User: How can a nanobody grip a site that mixes greasy valines with charged and polar side chains, spread over strands and loops? The target is a DUF2914 domain-containing protein from Idiomarinaceae.

Target: MRHCLTIAITAWLLLFTGNAFAQDTFDDSVARAQLTSAVENHEPVDKLEHVVVTEPVAQVAFFTEIVGRPDSKIQHLWFYQNKLMAEVNLTIGSGRWRTYSSKKIRHDWTGNWRVLVVDNQQNILAEHPFEVVAGSQQ

Starting nanobody: EVQLVESGGGLVQAGGSLRLFCAASGFTVSSYLMAWLRQAPGKRREWVALIFSDGSTFYADSVKDRFTISRDNAKNTVSLQMNSLKPEDTAIYFCARRGGSGGTLWGQGTQVTVSS

Modelled complex:
Amino acid sequence: MRHCLTIAITAWLLLFTGNAFAQDTFDDSVARAQLTSAVENHEPVDKLEHVVVTEPVAQVAFFTEIVGRPDSKIQHLWFYQNKLMAEVNLTIGSGRWRTYSSKKIRHDWTGNWRVLVVDNQQNILAEHPFEVVAGSQQ
Amino acid sequence: EVQLVESGGGLVQAGGSLRLFCAASGFTVSSYLMAWLRQAPGKRREWVALIFSDGSTFYADSVKDRFTISRDNAKNTVSLQMNSLKPEDTAIYFCARRGGSGGTLWGQGTQVTVSS
Repeated sequence: MRHCLTIAITAWLLLFTGNAFAQDTFDDSVARAQLTSAVENHEPVDKLEHVVVTEPVAQVAFFTEIVGRPDSKIQHLWFYQNKLMAEVNLTIGSGRWRTYSSKKIRHDWTGNWRVLVVDNQQNILAEHPFEVVAGSQQ
Repeated sequence: EVQLVESGGGLVQAGGSLRLFCAASGFTVSSYLMAWLRQAPGKRREWVALIFSDGSTFYADSVKDRFTISRDNAKNTVSLQMNSLKPEDTAIYFCARRGGSGGTLWGQGTQVTVSS
């Protein structure tokens, strides 16, 4: 059995997964990652595929569940069209830890966003792209 | 079951004040973006005030410095203090929760009428 085939299959799977669920995670320590409209009782209330901004400002959260990294730190890095908009430091208290960051998004910030999850050595643990669209008040 | 119920509307003279209340059940108001909106007869519904989960606020220009949105987490309520009321503030006022399973949650509305 050739080791090159195993590496190629692994890299292929990482490259082929879309922005559904598997494409959003690079590291097994990120058990869950999702965009949500709110976090209530330590859980995301929904799973957003995109963000609609109806008022001049909306609120969204990026939820992550981290496993196997007790007493560590991670960051959520929020990017709008490749510009860093927010850097949120998050402390991981135990071996299974739910945490999130929130972002206020202005109505005119439509287009492509992403959240990166990074560790304290700047390794990218996850990447979550999403789109923001403008809504109309009804 | 999740629900919003507005109260505190009524008839008030121009220049007067009124306080609206929005009671929430089935969810925690401090977890969500909460809003007050209003709809005058024959007009589109418009937002007037927002309160974010972190407690910060945002106001429409037409009500800024006259209206104050606030939250009481112990009672699970959102309030709108309306001062220096004008006849153009006459509308049905709605409380809303932005987000959550099933999307935006609306109350039934409460009428505010400002007489000249």

Model: It has to cover nonpolar surface while giving polar groups partners to replace the water they lose. All structures and outcomes here are computed, with no experiment behind them. Numbering is sequential along each chain, not an antibody scheme.

User: The first step pairs F52A with R98K. Binder F52, in CDR2, packs against target V57, Q59 and K104, while R98, in CDR3, forms a salt bridge with target E55. Does binding get worse or better?

Model: Much worse, the predictions say, with no reliable pose. Losing the ring or reshaping the positive group could each be responsible.

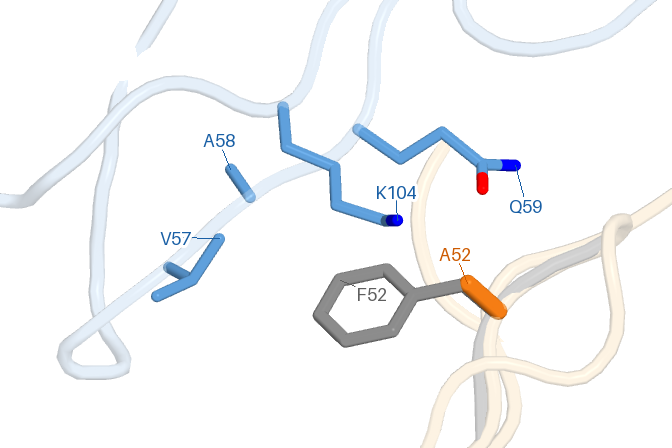
F52A overlaid on the earlier pose by target V57, A58, Q59 and K104, with the old side chain gray, the new one orange and target residues blue. These views use one predicted model apiece and draw its polar contacts as dashes; the text follows the consensus of the predictions, so the two can differ.

User: Binder Y32, in CDR1, lies against target A38, E40 and V45 and hydrogen-bonds to E40. What is your verdict on Y32S?

Model: A large predicted hindrance, leaving the placement uncertain. Serine keeps a hydroxyl but probably lacks the reach and surface to do tyrosine's work.

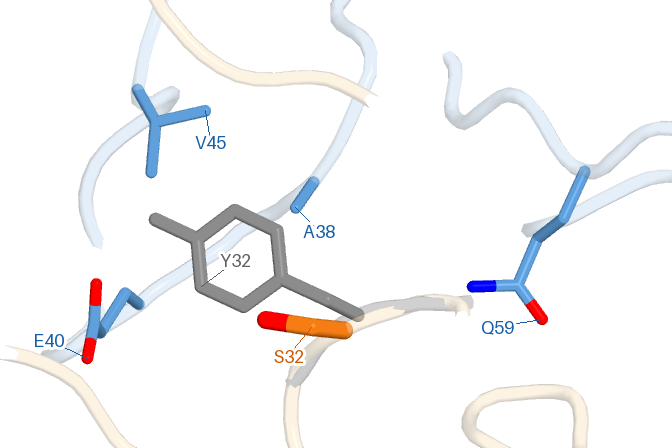
Y32S overlaid on the earlier pose, with target A38, E40, V45 and Q59.

User: Binder S31, in CDR1, rests on target E40, and S101, in CDR3, grazes target V45 and D46. Do S31G and S101Y together reduce affinity?

Model: Yes, predicted affinity falls sharply, and no dependable pose emerges. Glycine may loosen CDR1, or tyrosine may crowd the target; this step cannot separate the two.

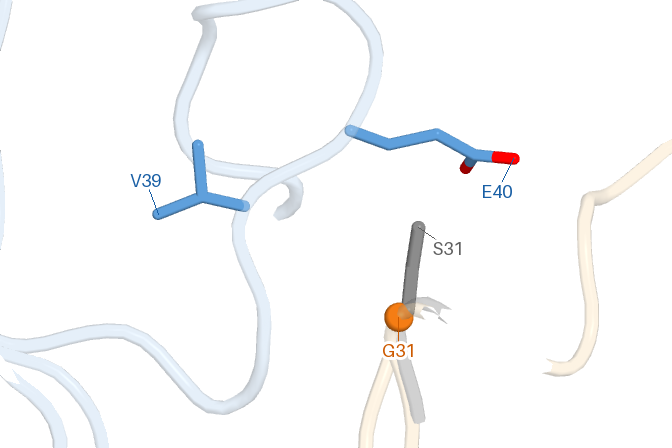
S31G beside target V39 and E40.

User: Binder S53, in CDR2, hydrogen-bonds to target Q59 through both backbone and side chain. Is S53V harmful or helpful?

Model: Very harmful in the model, which cannot place the binder confidently. Valine has no hydroxyl, and its branching may also disturb the backbone bond.

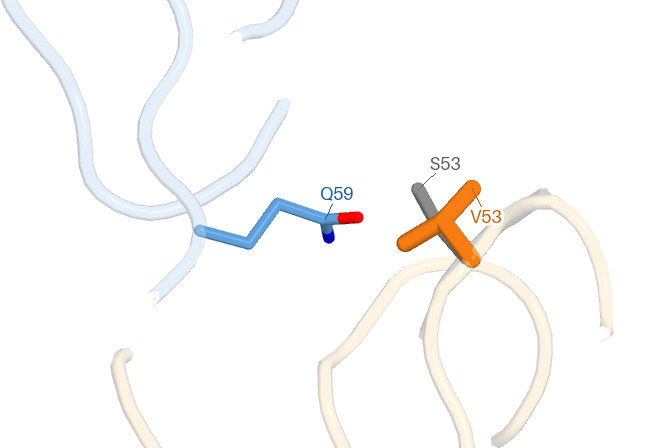
S53V beside target Q59.

User: Does F52M, replacing the ring against target V57, Q59 and K104, make the nanobody bind better?

Model: No, it is predicted to bind far worse, without a settled pose. Methionine is hydrophobic too, so the flat, rigid shape of phenylalanine seems to matter.

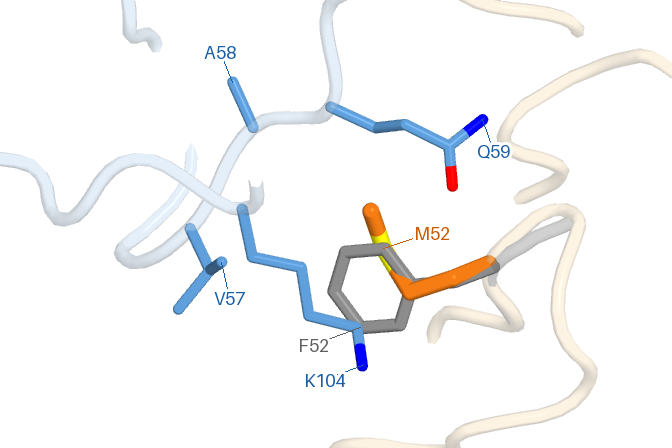
F52M overlaid on the earlier pose, with target V57, A58, Q59 and K104.

User: Binder T28, in CDR1, has backbone and side-chain hydrogen bonds to target E40. Is complex formation favoured or disfavoured by T28S?

Model: Neither; the prediction is about the same. Only the backbone bond remains, suggesting that the side-chain bond adds little. The parent sequence keeps T28.

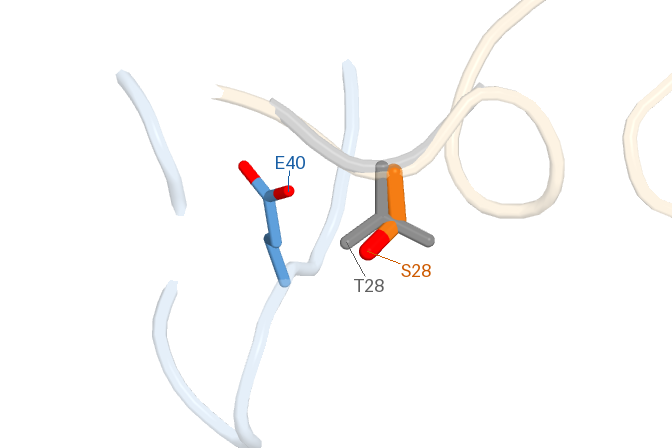
T28S beside target E40.

User: Next come F52N and S56Y, both in CDR2. Binder F52 covers target V57, Q59 and K104, and S56 hydrogen-bonds to that lysine. Worse or better?

Model: Far worse, most likely, with no trustworthy pose predicted. Asparagine gives up the ring and tyrosine may be too long for the lysine bond, but neither can be blamed individually.

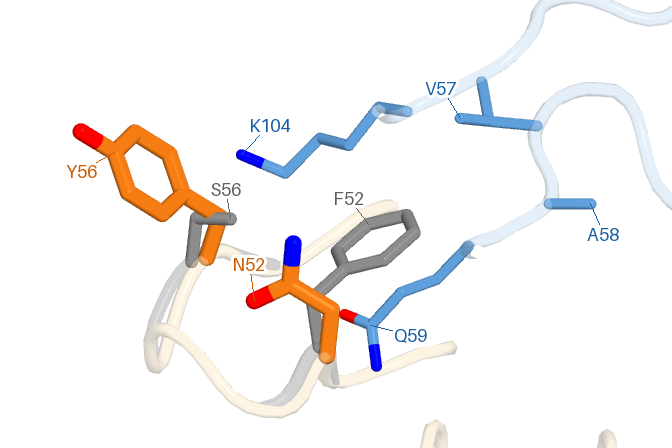
F52N and S56Y overlaid on the earlier pose, with target V57, A58, Q59 and K104.

User: F52Y adds a hydroxyl to the ring that meets target V57, Q59 and K104. A help, a hindrance or neither?

Model: A major hindrance by prediction, and the pose becomes uncertain. The hydroxyl may lack room or a partner, so being aromatic appears insufficient.

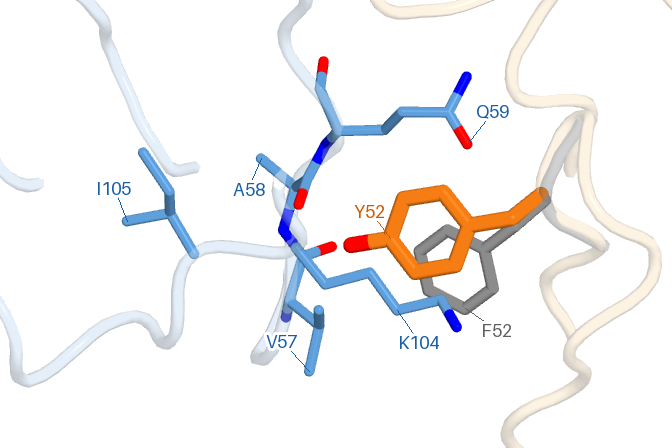
F52Y overlaid on the earlier pose, with target V57, A58, Q59, K104 and I105.

User: Does F52R, a long positive side chain in place of that same ring, reduce affinity?

Model: Yes, computed affinity drops steeply, with no convincing placement. Arginine plausibly fits the patch poorly and repels target K104.

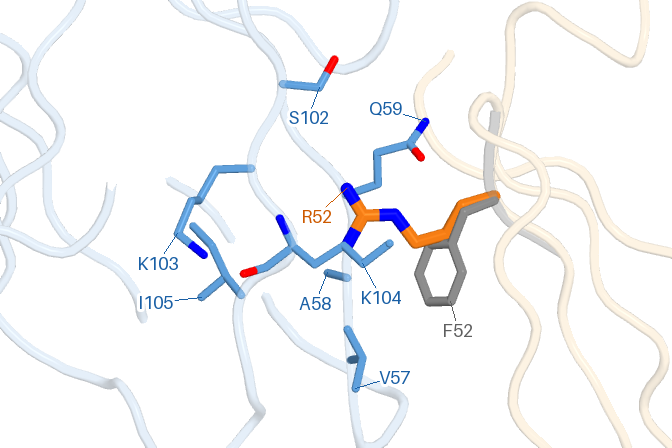
F52R overlaid on the earlier pose, with target V57, A58, Q59, S102, K103, K104 and I105.

User: F52D puts a negative charge where the ring touches target K104, V57 and Q59. Harmful or helpful?

Model: Strongly harmful in the prediction, again without a reliable pose. Any attraction to the lysine apparently cannot repay the lost packing. Every replacement so far points to a need for phenylalanine's shape and nonpolar face.

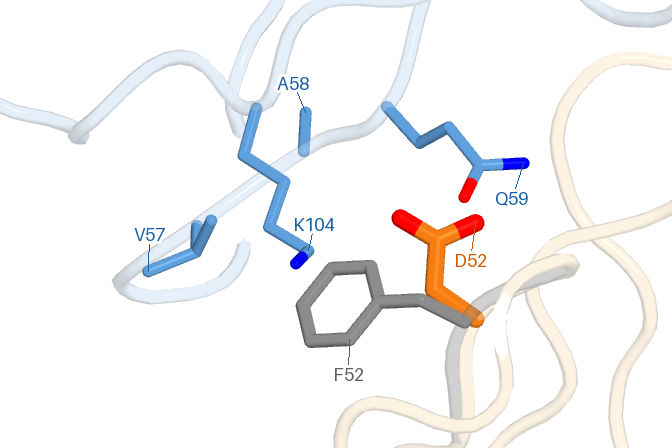
F52D overlaid on the earlier pose, with target V57, A58, Q59 and K104.

User: Binder L33, in CDR1, sits against target A58 and Q59. Does L33Y improve binding?

Model: Yes, predicted binding goes up, and Y33 joins the parent sequence. It touches the same two residues. Elsewhere, binder G100 gains a backbone-to-backbone hydrogen bond with target V52, while Y32 stops packing on E40 but keeps its hydrogen bond. The larger ring may seat the binder a little differently, bringing CDR3 against the strand.

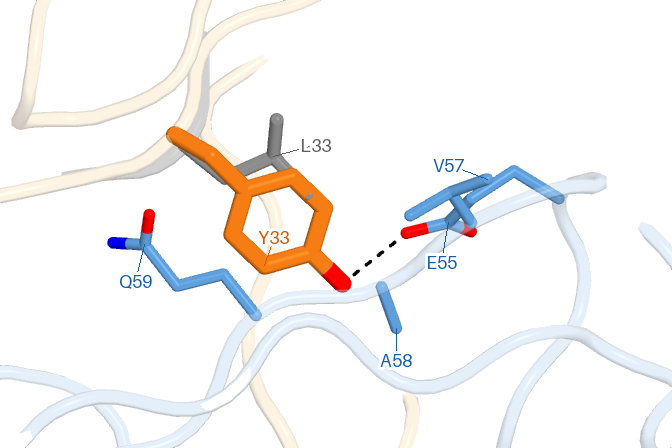
L33Y with target E55, V57, A58 and Q59.

User: Binder L50, in CDR2, leans on target E55. Is complex formation favoured or disfavoured by L50H?

Model: Heavily disfavoured relative to the new parent sequence, says the model, which finds no firm pose. A polar, rigid ring may not fit the space leucine fills, even beside an acid.

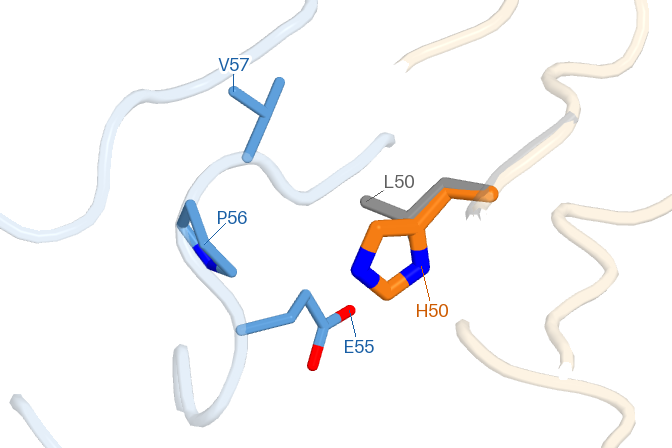
L50H overlaid on the earlier pose, with target E55, P56 and V57.

User: Binder D54, in CDR2, makes a salt bridge with target K104. Is binding worse or better with D54Y?

Model: Expected to be much worse, with the placement in doubt. Tyrosine removes the lysine's charge partner and adds bulk, and either could matter.

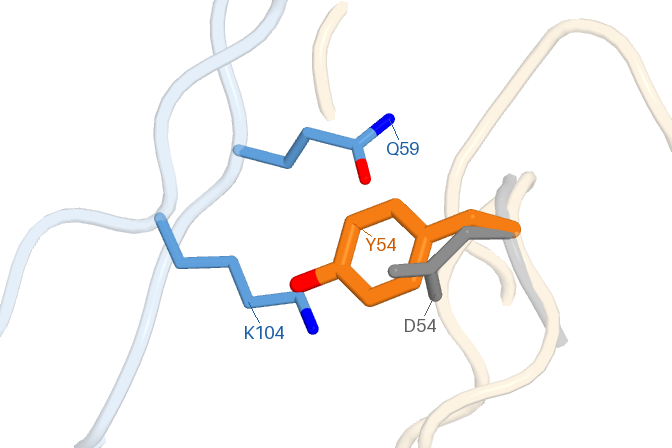
D54Y overlaid on the earlier pose, with target Q59 and K104.

User: What is your verdict on S31P, at the binder serine resting on target E40?

Model: A predicted help, so it is carried forward. Proline still touches E40 and gains a backbone hydrogen bond to target Q59, while binder F52 adds contact with target A58. Proline's restricted backbone may hold CDR1 in a suitable shape, which would also fit the poor result of the glycine-containing pair.

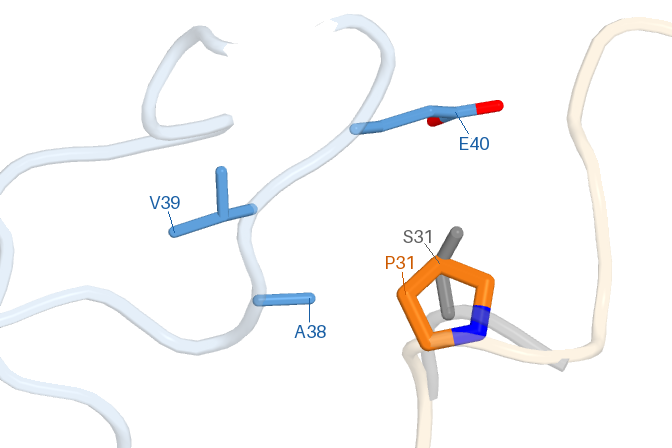
S31P with target A38, V39 and E40.

User: Binder Y32 now packs on target A38 and V45 and hydrogen-bonds to E40. Does Y32P reduce affinity?

Model: Yes, greatly in the prediction, and no secure pose remains. Like serine, proline probably cannot replace the ring and its far-reaching hydroxyl, and it may also distort the loop.

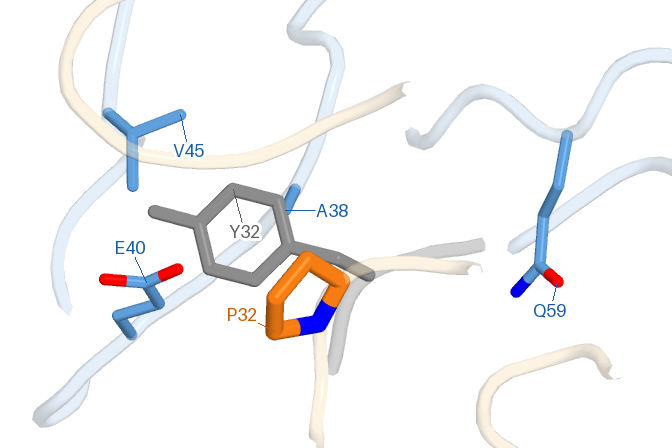
Y32P with target A38, E40, V45 and Q59.

User: Binder F58, in CDR2, initially touched target P56 and V57 but has no steady contact in the parent sequence. G99, in CDR3, only brushes target S37. Are F58D and G99S together harmful or helpful?

Model: Helpful, as modelled, and both are kept. D58 just grazes target P56, and S99 lightly touches target S37 and V52. Binder L50 shifts from E55 to P56, and R98 gains a hydrogen bond to the E55 backbone. The P31 bond to Q59 and the F52 contact with A58 disappear. The new side chains touch too little to explain the gain, and neither can be credited alone.

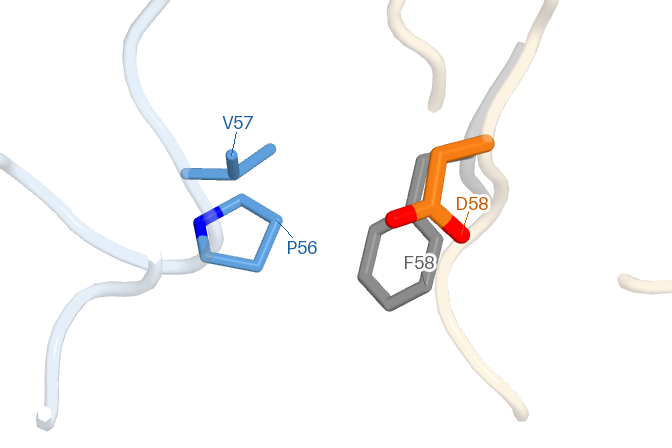
F58D with target P56 and V57.

User: Which design comes out best overall?

Model: The one carrying S31P, L33Y, F58D and G99S. Its predicted interface is confident and far better than the starting one.

Final nanobody: EVQLVESGGGLVQAGGSLRLFCAASGFTVSPYYMAWLRQAPGKRREWVALIFSDGSTDYADSVKDRFTISRDNAKNTVSLQMNSLKPEDTAIYFCARRSGSGGTLWGQGTQVTVSS

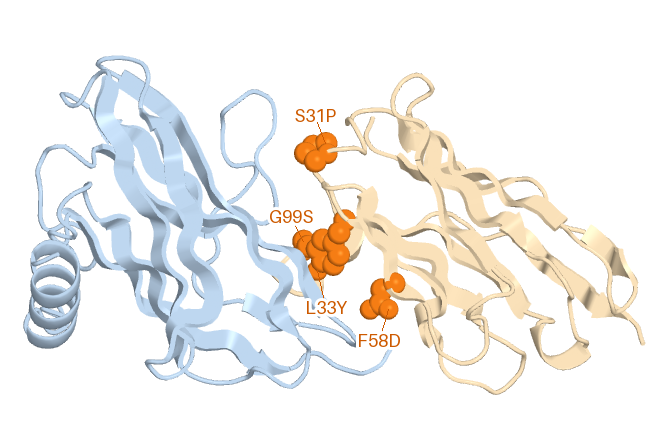
The whole final complex, with the target pale blue, the binder pale orange and side chains that differ from the start as orange spheres.

User: What does this target want from a binder?

Model: Around target V57, Q59 and K104, the predictions favor phenylalanine at binder position 52, supported by small polar neighbours: S53 bonding to Q59, and D54 and S56 pairing with K104. In CDR1 they favor proline at 31, tyrosine at 32 to reach target A38, V45 and E40, and tyrosine at 33 against A58 and Q59. Position 28 tolerates threonine or serine.

Binder W47 and L50 supply nonpolar cover around target P56, R98 hydrogen-bonds to target T54 and the E55 backbone, and the G100 backbone bonds to target S37 and V52. Of these, only L50 is tested alone, and D58 and S99 are supported only as a pair.

The predictions argue against replacing F52, even with tyrosine, shrinking Y32, putting histidine at 50, or trading the polar groups at 53 and 54 for bulkier, greasier side chains.